Biochemist: The target is an aldehyde dehydrogenase family protein from Burkholderia.

Target sequence: MSTVLKPIPASDVRHEALRIDGQRVWRDAVIDVRNPYDGALVGTVPKATLDDVRRAFAVARAYRPALTRHERAAILRRAADIVRSRTAEIAALITAEAGLCIKDSTYEAGRVADVLTFGAGEVLKDDGQIFSCDLTPHGKK

Starting minibinder sequence: HHDSEEEIIDAELLKLLSLAAQKARRGGSKIAAKLLPKIIAEAAREFDPELGKVVESIGSEFS

Predicted starting complex, target first:
């Protein structure tokens, strides 16, 4: 049977830039990312230079932390919610690049949200063992 | 009161960002792995716009 292929429109090919200090940084040196079955270009990702890396860590080094553990956990939960709301988009990218079927790609996208949710819980555990005593996971050891 | 050498960066948040980015890479998509720092930065900007810039900047180096 001749299947009508749905080509990736040029507007859907993703050309990624670095993002450093609130600005996009475009590089000619890129890695082409192609579908493994038909070779179609899915997108490009940039190769960072050493100066790009140094600039990125300088931005991080200048940051003065002001957030509580509760606020950091809230950020990770919010990021997990955003991932869940965009599961179809993320799954489609995984299928296009890695060749997984959409069901498996959807599972992988959900695992990203699970990692973020798990991380949010881990941040709160450093807020004090007394806070978690009624959920004492090590109390059965 | 003198500032000592500042902690370079919030190590806990960077650790969690790195863990989430590594999970996206295990899905086999370099493009999806680039999307995750943008999502975390979007969430971070709701709380602190400067943290959003940090997350994006560090996330750009995960290739």
């Amino acid at each position: 049977m001749s299947t009508v292929l749905k080509p990736i429109p040029a507007s859907d090919v993703r050309h990624e830039a670095l993002r450093i200090d609130g600005q996009r940084v475009w590089r000619d040196a890129v890695i082409d990312v192609r579908n493994p079955y038909d070779g179609a270009l899915v997108g490009t990702v940039p190769k960072a230079t050493l100066d790009d890396v140094r600039r990125a860590f300088a931005v991080a080094r200048a940051y003065r932390p002001a957030l509580t553990r509760h606020e950091r956990a809230a950020i990770l939960r919010r990021a997990a919610d955003i991932v869940r709301s965009r599961t179809a988009e993320i799954a489609a990218l995984i299928t296009a690049e890695a060749g997984l079927c959409i069901k498996d790609s959807t599972y992988e996208a959900g695992r990203v949200a699970d990692v973020l949710t798990f991380g949010a819980g881990e941040v709160l555990k450093d807020d004090g063992q007394i806070f978690s005593c009624d959920l004492t996971p090590h109390g059965k050891k | 009161h003198h500032d000592s050498e500042e902690e370079i960066i919030d190590a806990e948040l960077l650790k969690l960002l790195s863990l989430a980015a590594q999970k996206a890479r295990r899905g086999g998509s370099k493009i999806a792995a680039k999307l995750l720092p943008k999502i975390i930065a979007e969430a971070a900007r709701e709380f602190d716009p400067e943290l959003g810039k940090v997350v994006e900047s560090i996330g750009s180096e995960f290739s």

Structural biologist: Each effect is judged from a predicted interface, so structures and outcomes alike are computed, not measured.

Biochemist: What do Ile9→Arg, Glu42→Trp and Glu46→Asp do to the starting binder?

Structural biologist: They are predicted to weaken binding greatly. Originally, Ile9 touches target Ala60, Glu42 touches target Ile82, and Glu46 forms a salt bridge with target Arg78. The shorter aspartate might miss that partner, but the mutant cannot be placed reliably, so the cause is uncertain.

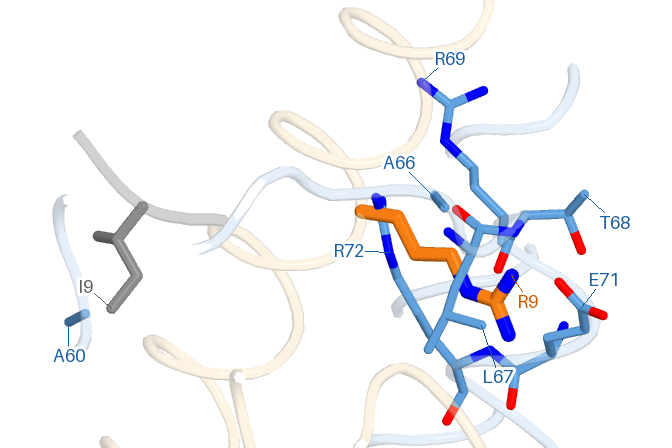
Ile9→Arg overlaid on the earlier pose near target Ala60 and Arg72, with the old side chain gray, the new orange and target residues blue. Dashes in these pictures mark polar contacts in a single prediction; a bond that most other predictions lack is treated as absent in the text.

Biochemist: What about Leu35→Asp and Ser57→Pro, again from the start?

Structural biologist: This pair is predicted to weaken binding. Asp35 pairs with target Arg14 but sits near the target's acidic Glu16 and Glu89. In binder helix 4, Pro57 loses serine's hydrogen bonds to the target backbone at Arg19 and Asp21. Proline has neither an amide hydrogen nor a hydroxyl to donate, so lost bonds and repulsion may both contribute.

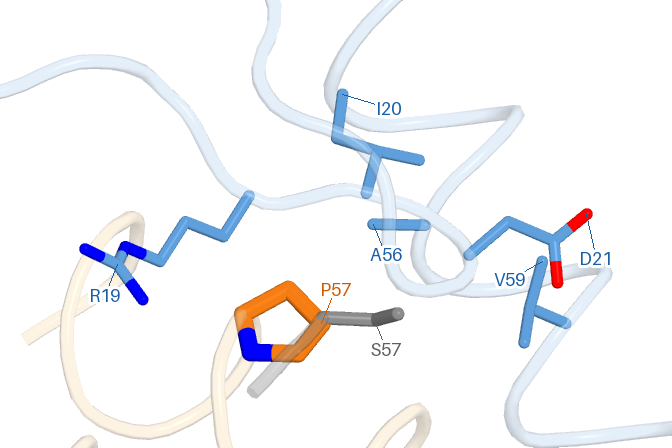
Ser57→Pro beside target Arg19, Asp21 and Ala56.

Biochemist: And Ala43→Trp with Glu50→Tyr?

Structural biologist: Binding is predicted to weaken sharply, so the starting design stays. Ala43, in binder helix 3, nestles among target Ile75, Arg78 and Ala79, while Glu50 meets target Tyr63. Tryptophan may simply not fit, though there is no trustworthy arrangement of the mutant to confirm it.

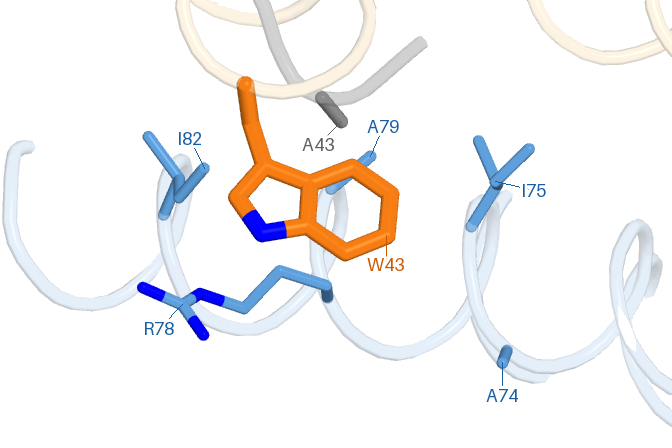
Ala43→Trp among target Ile75, Arg78 and Ala79.

Biochemist: How do Ser29→Ala and Glu61→Val fare?

Structural biologist: They are predicted to strengthen binding, and both carry forward. Glu61 touches target Val53 and Ala56; valine also reaches Ile20, Ala48 and Asp52, plausibly suiting this mostly nonpolar patch better than a charge. Loop residue 29 gives up its hydrogen bond to target Glu97, while the backbone of binder Ala32 gains one. Neither change can take sole credit.

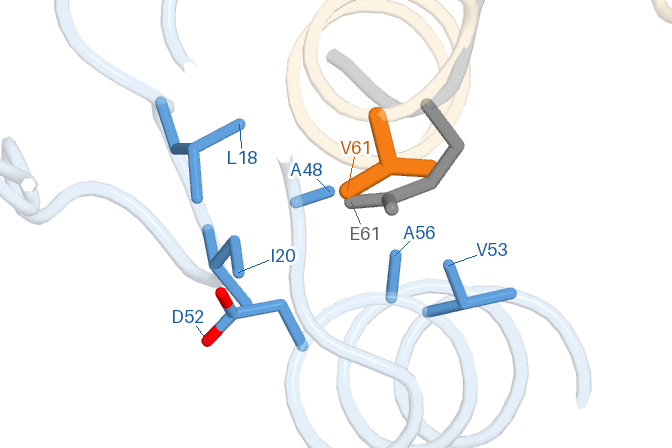
Glu61→Val near target Ile20, Ala48, Val53 and Ala56.

Biochemist: On that design, what about Ala32→Tyr, Lys34→Arg and Val61→Leu?

Structural biologist: Predicted binding is essentially unchanged, and none is kept. Tyr32 trades target Leu93 for Ile90 and Ile94, and Arg34 adds a salt bridge to target Glu16, but Leu61 retains only target Val53 and Ala56. Gains and losses may cancel.

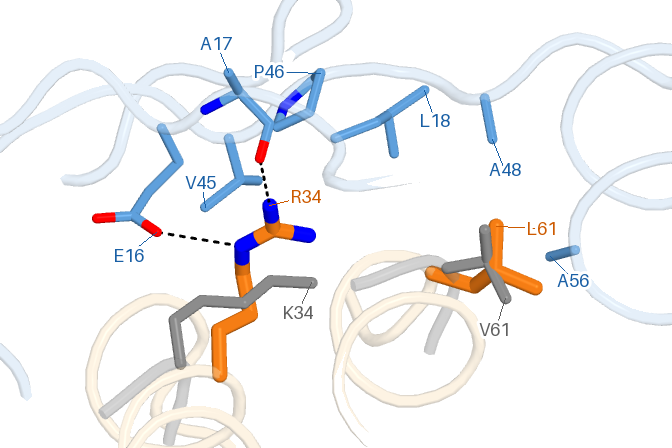
Val61→Leu and Lys34→Arg with target Glu16, Val45 and Ala56.

Biochemist: What happens with Glu46→Phe, Glu56→Tyr and Ser60→Tyr?

Structural biologist: The mutant is predicted to weaken binding severely. Glu46 and Glu56 form salt bridges with target Arg78 and Arg19 respectively, and Ser60 hydrogen-bonds to the latter's backbone. Aromatic rings cannot replace those charge pairs, a possible explanation, although the mutant's placement is too uncertain to show new contacts.

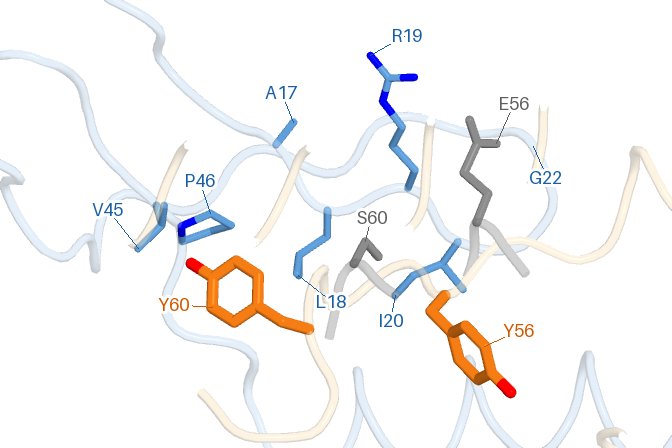
Ser60→Tyr and Glu56→Tyr overlaid on the earlier pose near target Leu18 and Arg19.

Biochemist: And Glu12→Lys, Ala24→Leu and Leu51→Tyr?

Structural biologist: Together they are predicted to strengthen binding, giving a new best design so far. In binder helix 2, Glu12 only grazes target Glu122, whereas lysine rests against Val123 and Ile130. Leu24 reaches target Val112, where alanine has no steady contact. Tyr51 keeps target Tyr63 and adds Leu67 and Ile75. The added packing at any of these sites could help.

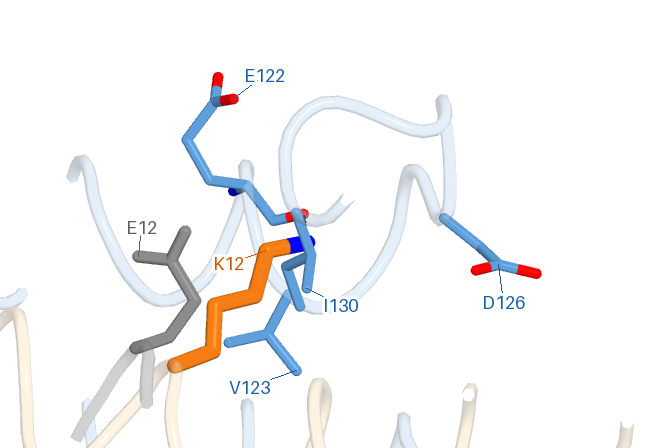
Glu12→Lys near target Glu122, Val123, Asp126 and Ile130.

Biochemist: From there, what do Asp10→Ser, Leu36→Ile and Glu50→Lys do?

Structural biologist: They leave predicted binding about level and are not adopted. Ser10 loses only glancing contact with target Pro65 and Arg72. Positions 36 and 50 still meet target Val112 and Tyr63 respectively, so little shifts at these sites.

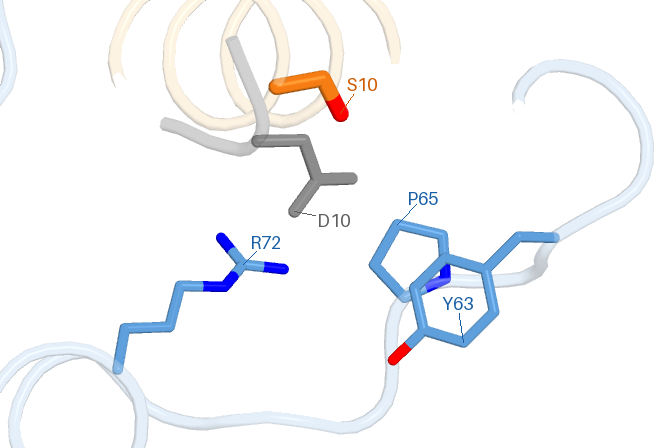
Asp10→Ser near target Pro65 and Arg72.

Biochemist: What about Leu16→Arg, Leu35→Tyr and Tyr51→Leu?

Structural biologist: These are predicted to weaken binding. Leu16 lies against target Leu76, Val115, Leu116 and Gly119, while arginine keeps only the glycine. Leu51 gives up target Leu67 and Ile75. Tyr35 leaves target Leu93 and hydrogen-bonds to Glu89, apparently without making up for the lost nonpolar packing.

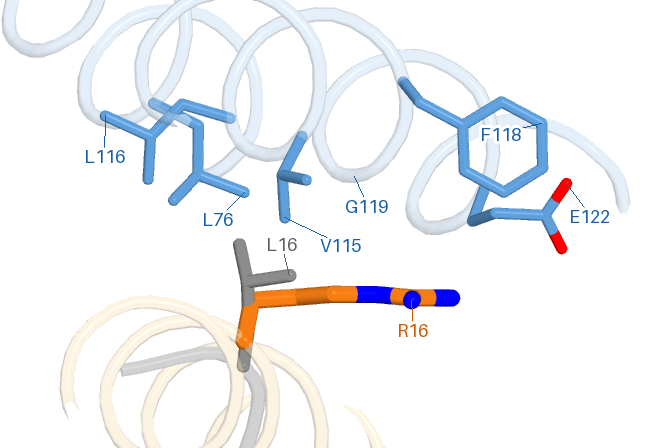
Leu16→Arg beside target Leu76, Val115, Leu116 and Gly119.

Biochemist: How does Ile31→Ala with Glu50→Ile fare?

Structural biologist: A large weakening of binding is predicted. Ile31, near the start of binder helix 3, fits among target Arg14, Val33, Val42, Gly43, Leu93 and Glu97. Alanine keeps just the Leu93 contact and a backbone hydrogen bond to Glu97. Position 50 still touches target Tyr63, so the emptied pocket is the likelier cause.

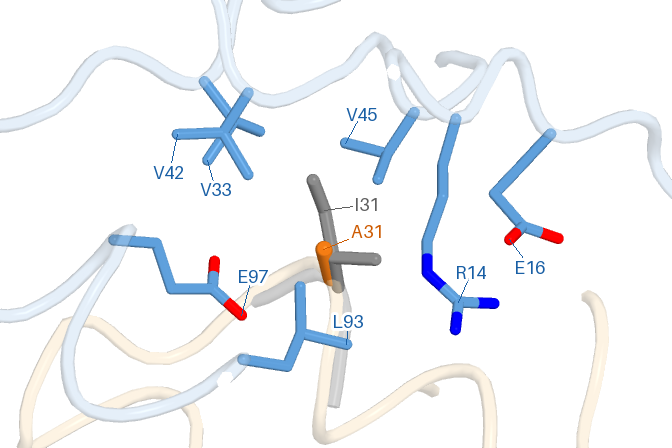
Ile31→Ala among target Val33, Val42, Leu93 and Glu97.

Biochemist: And Ile31→Glu, Lys38→Arg and Val54→Thr?

Structural biologist: They too are predicted to weaken binding greatly. Glu31 retains most pocket contacts but brings negative charge near target Glu16. Arg38 keeps the salt bridge to that glutamate while approaching the target's positive Arg14. Thr54 loses valine's contacts with target Val59 and Tyr63. Both repulsion and poorer packing could matter.

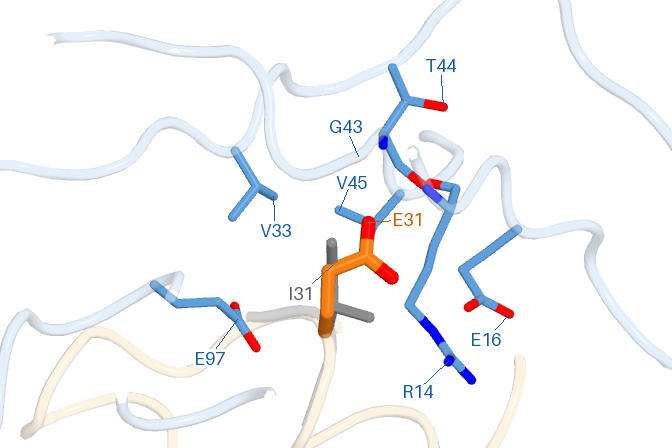
Ile31→Glu near target Arg14, Glu16 and Val33.

Biochemist: What comes of Ala29→Leu, Leu35→Val and Asp48→His?

Structural biologist: Binding is predicted to weaken markedly. Leu29 adds contact with target Ala98, Val35 nearly loses target Leu93, and loop residue 48 switches its hydrogen bond from target Tyr63 to Glu71. These contacts do not readily explain so large a drop.

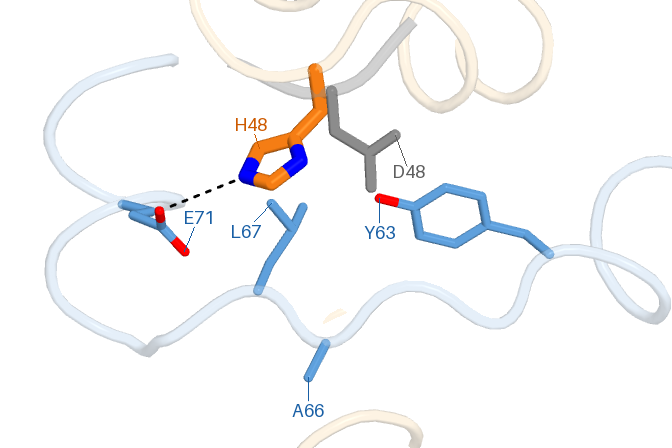
Asp48→His beside target Tyr63, Leu67 and Glu71.

Biochemist: What about Lys12→Arg, Ile31→Phe and Lys53→Leu?

Structural biologist: This combination is predicted to weaken binding. Arg12 loses lysine's hold on target Val123 and Ile130, while Leu53 settles against target Asp21. Phe31 spreads toward target Glu16, Thr44 and Val45 but leaves Leu93, so the ring may fit the pocket less well.

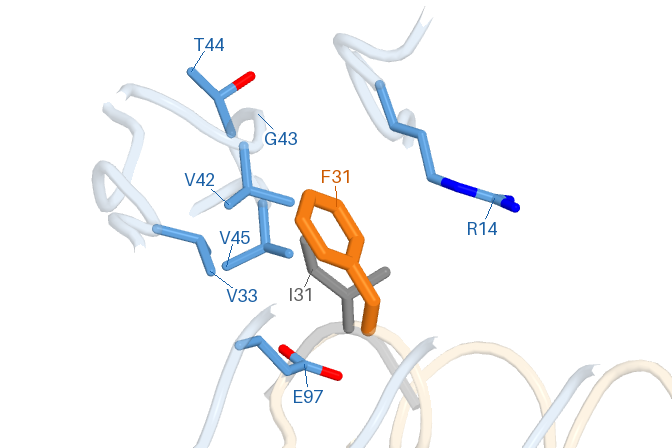
Ile31→Phe among target Arg14, Val33, Thr44 and Val45.

Biochemist: And Ala20→Tyr, Tyr51→Glu and Glu56→Val?

Structural biologist: The prediction is again weaker binding. Tyr20 gains target Arg111, Val112 and Val115, but binder Leu16 and Leu24 lose contacts, perhaps because its bulk shifts their helix. Glu51 trades target Ile75 for a salt bridge with Arg72, and Val56 forfeits the bridge to target Arg19.

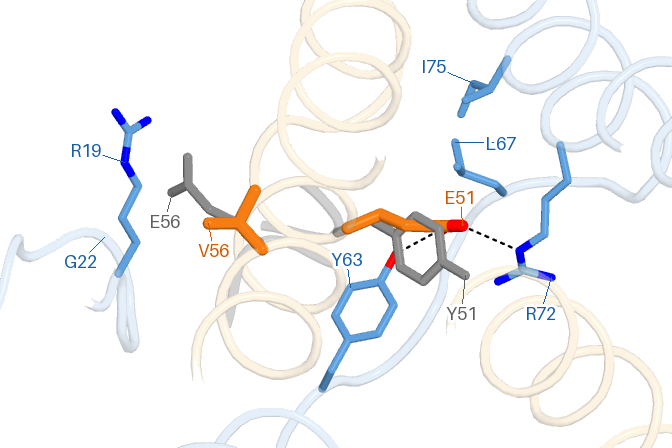
Tyr51→Glu and Glu56→Val with target Arg19, Tyr63, Arg72 and Ile75.

Biochemist: How do Leu36→Ile and Phe47→Lys fare?

Structural biologist: Predicted binding holds roughly steady, and the best design so far stays. Ile36 preserves contact with target Val112. Lys47 keeps target Ile75 but loses Glu71 and Ala74, suggesting that the ring's broader coverage is dispensable.

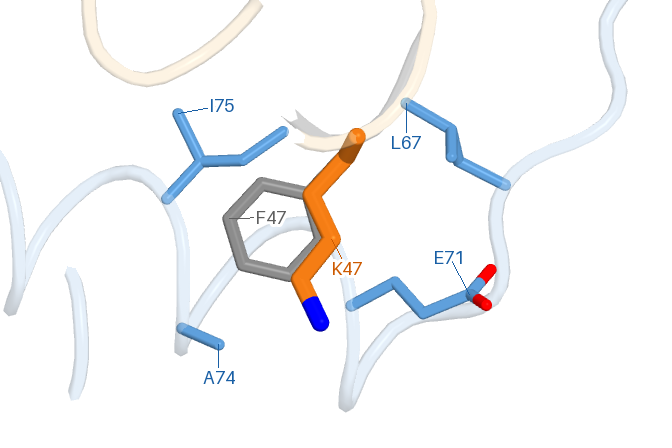
Phe47→Lys beside target Glu71, Ala74 and Ile75.

Biochemist: What happens with Asp10→Phe, Lys38→Arg and Val61→Phe?

Structural biologist: They are predicted to weaken binding substantially. Phe10 picks up target Ala60, and Arg38 keeps lysine's partners. Phe61 loses target Ile20, while neighboring binder Ser60 stops packing against target Arg19. The ring may be too bulky there, though these modest shifts leave the cause unclear.

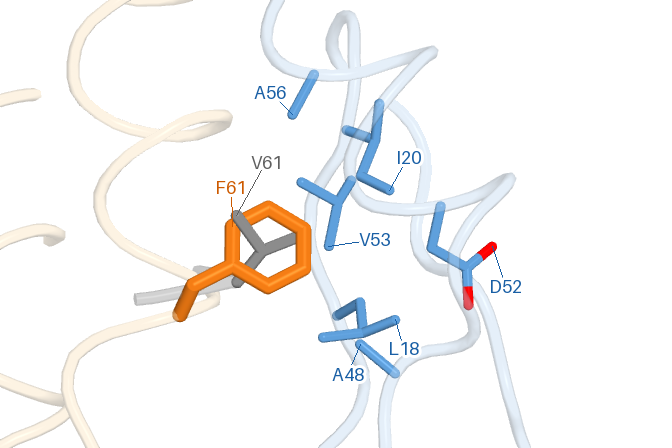
Val61→Phe near target Ile20, Ala48 and Val53.

Biochemist: And Leu13→Asn with Ala29→Gly?

Structural biologist: Binding is predicted to weaken. Asn13 loses leucine's contact with target Leu76, and Gly29 loses target Ile94 and only brushes Glu97. Binder Leu16 also lets go of target Leu76 and Val115. Both changes remove nonpolar surface, which probably loosens the fit.

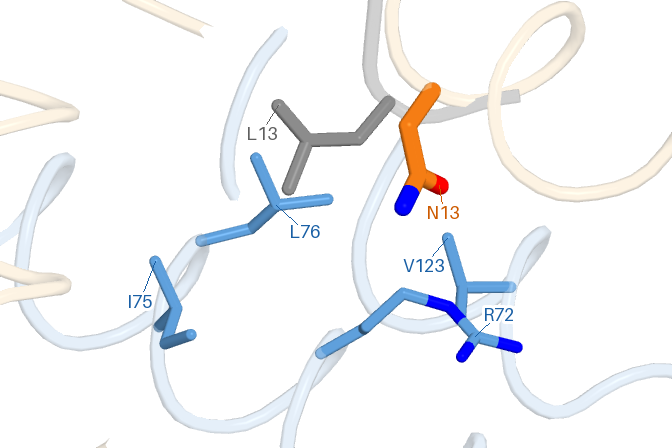
Leu13→Asn near target Arg72, Leu76 and Val123.

Biochemist: What about Leu16→Ala, Lys30→Pro and Phe47→Tyr?

Structural biologist: This mutant is predicted to strengthen binding and becomes the best design so far. The changed sites hardly explain why: Ala16 keeps only target Leu76, Pro30 keeps target Val33 but loses a backbone hydrogen bond to Glu97, and Tyr47 retains phenylalanine's partners. Elsewhere, binder Lys12 gains a salt bridge to target Asp127 and binder Ala20 meets target Val115, so helix 2 may settle more favorably.

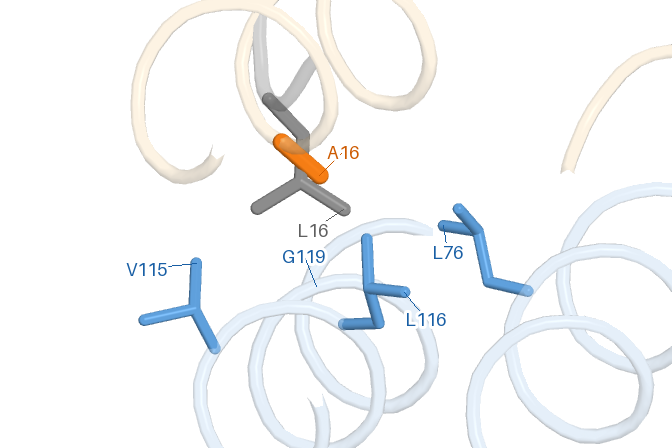
Leu16→Ala beside target Leu76, Val115, Leu116 and Gly119.

Biochemist: On that design, what do Leu24→Phe and Ala29→Leu do?

Structural biologist: They are predicted to weaken binding sharply, and neither is kept. Phe24 holds target Val112 but loses Ile94, while Leu29 again adds target Ala98. Binder Lys12 loses its bridge to target Asp127. Two larger side chains near the same spot may push helix 2 out of position.

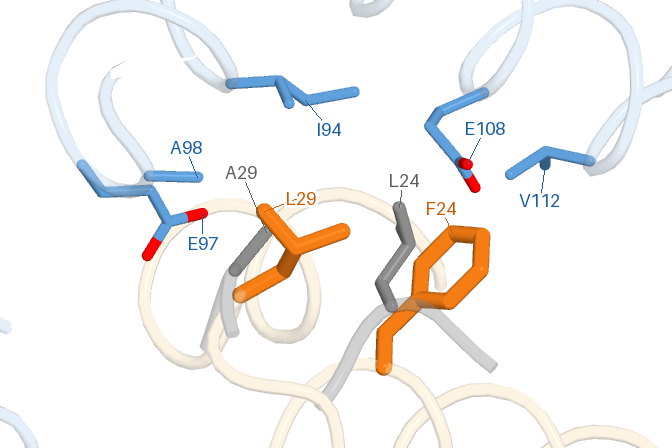
Ala29→Leu and Leu24→Phe near target Ile94, Ala98 and Val112.

Biochemist: Which design is best overall?

Structural biologist: The one combining Glu12→Lys, Leu16→Ala, Ala24→Leu, Ser29→Ala, Lys30→Pro, Phe47→Tyr, Leu51→Tyr and Glu61→Val. It is predicted to bind far more strongly than the start, with a confidently modelled interface.

Its sequence: HHDSEEEIIDAKLLKALSLAAQKLRRGGAPIAAKLLPKIIAEAAREYDPEYGKVVESIGSVFS

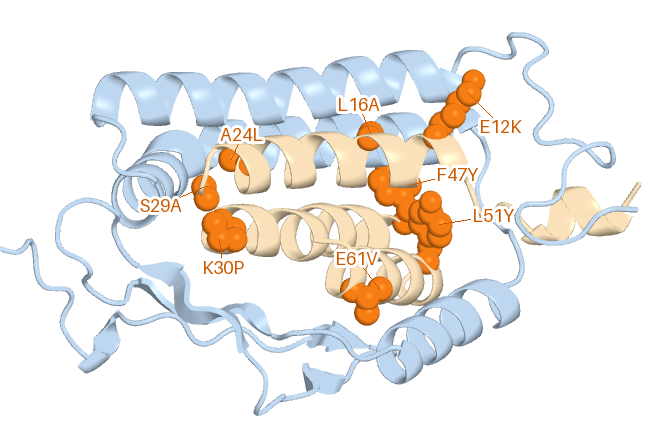
The final complex, with the target pale blue, the binder pale orange and side chains that differ from the start as orange spheres.

Biochemist: So what does this target want from a binder?

Structural biologist: The predictions favor closely fitted nonpolar side chains bordered by complementary charges, though grouped changes make each preference an inference. On the binder, that means isoleucine at 31 between target Val33 and Leu93, valine at 61 by target Ile20, leucine at 24 against target Val112, and tyrosine at 51 across target Tyr63, Leu67 and Ile75. Binder Leu13, Leu35 and Val54 supply further nonpolar packing.

They also favor keeping binder Lys12, Lys38, Glu46 and Glu56 opposite target Asp127, Glu16, Arg78 and Arg19 respectively, with binder Ser57 and Ser60 hydrogen-bonding to the target backbone. Alanine suits binder positions 16, 20, 29 and 43, while 36, 47 and 50 tolerate some variation.

The things to avoid in the binder, by these predictions, are extra bulk at those alanines, aromatic rings at 24 or 61, proline at 57, and a small, acidic or aromatic replacement for Ile31.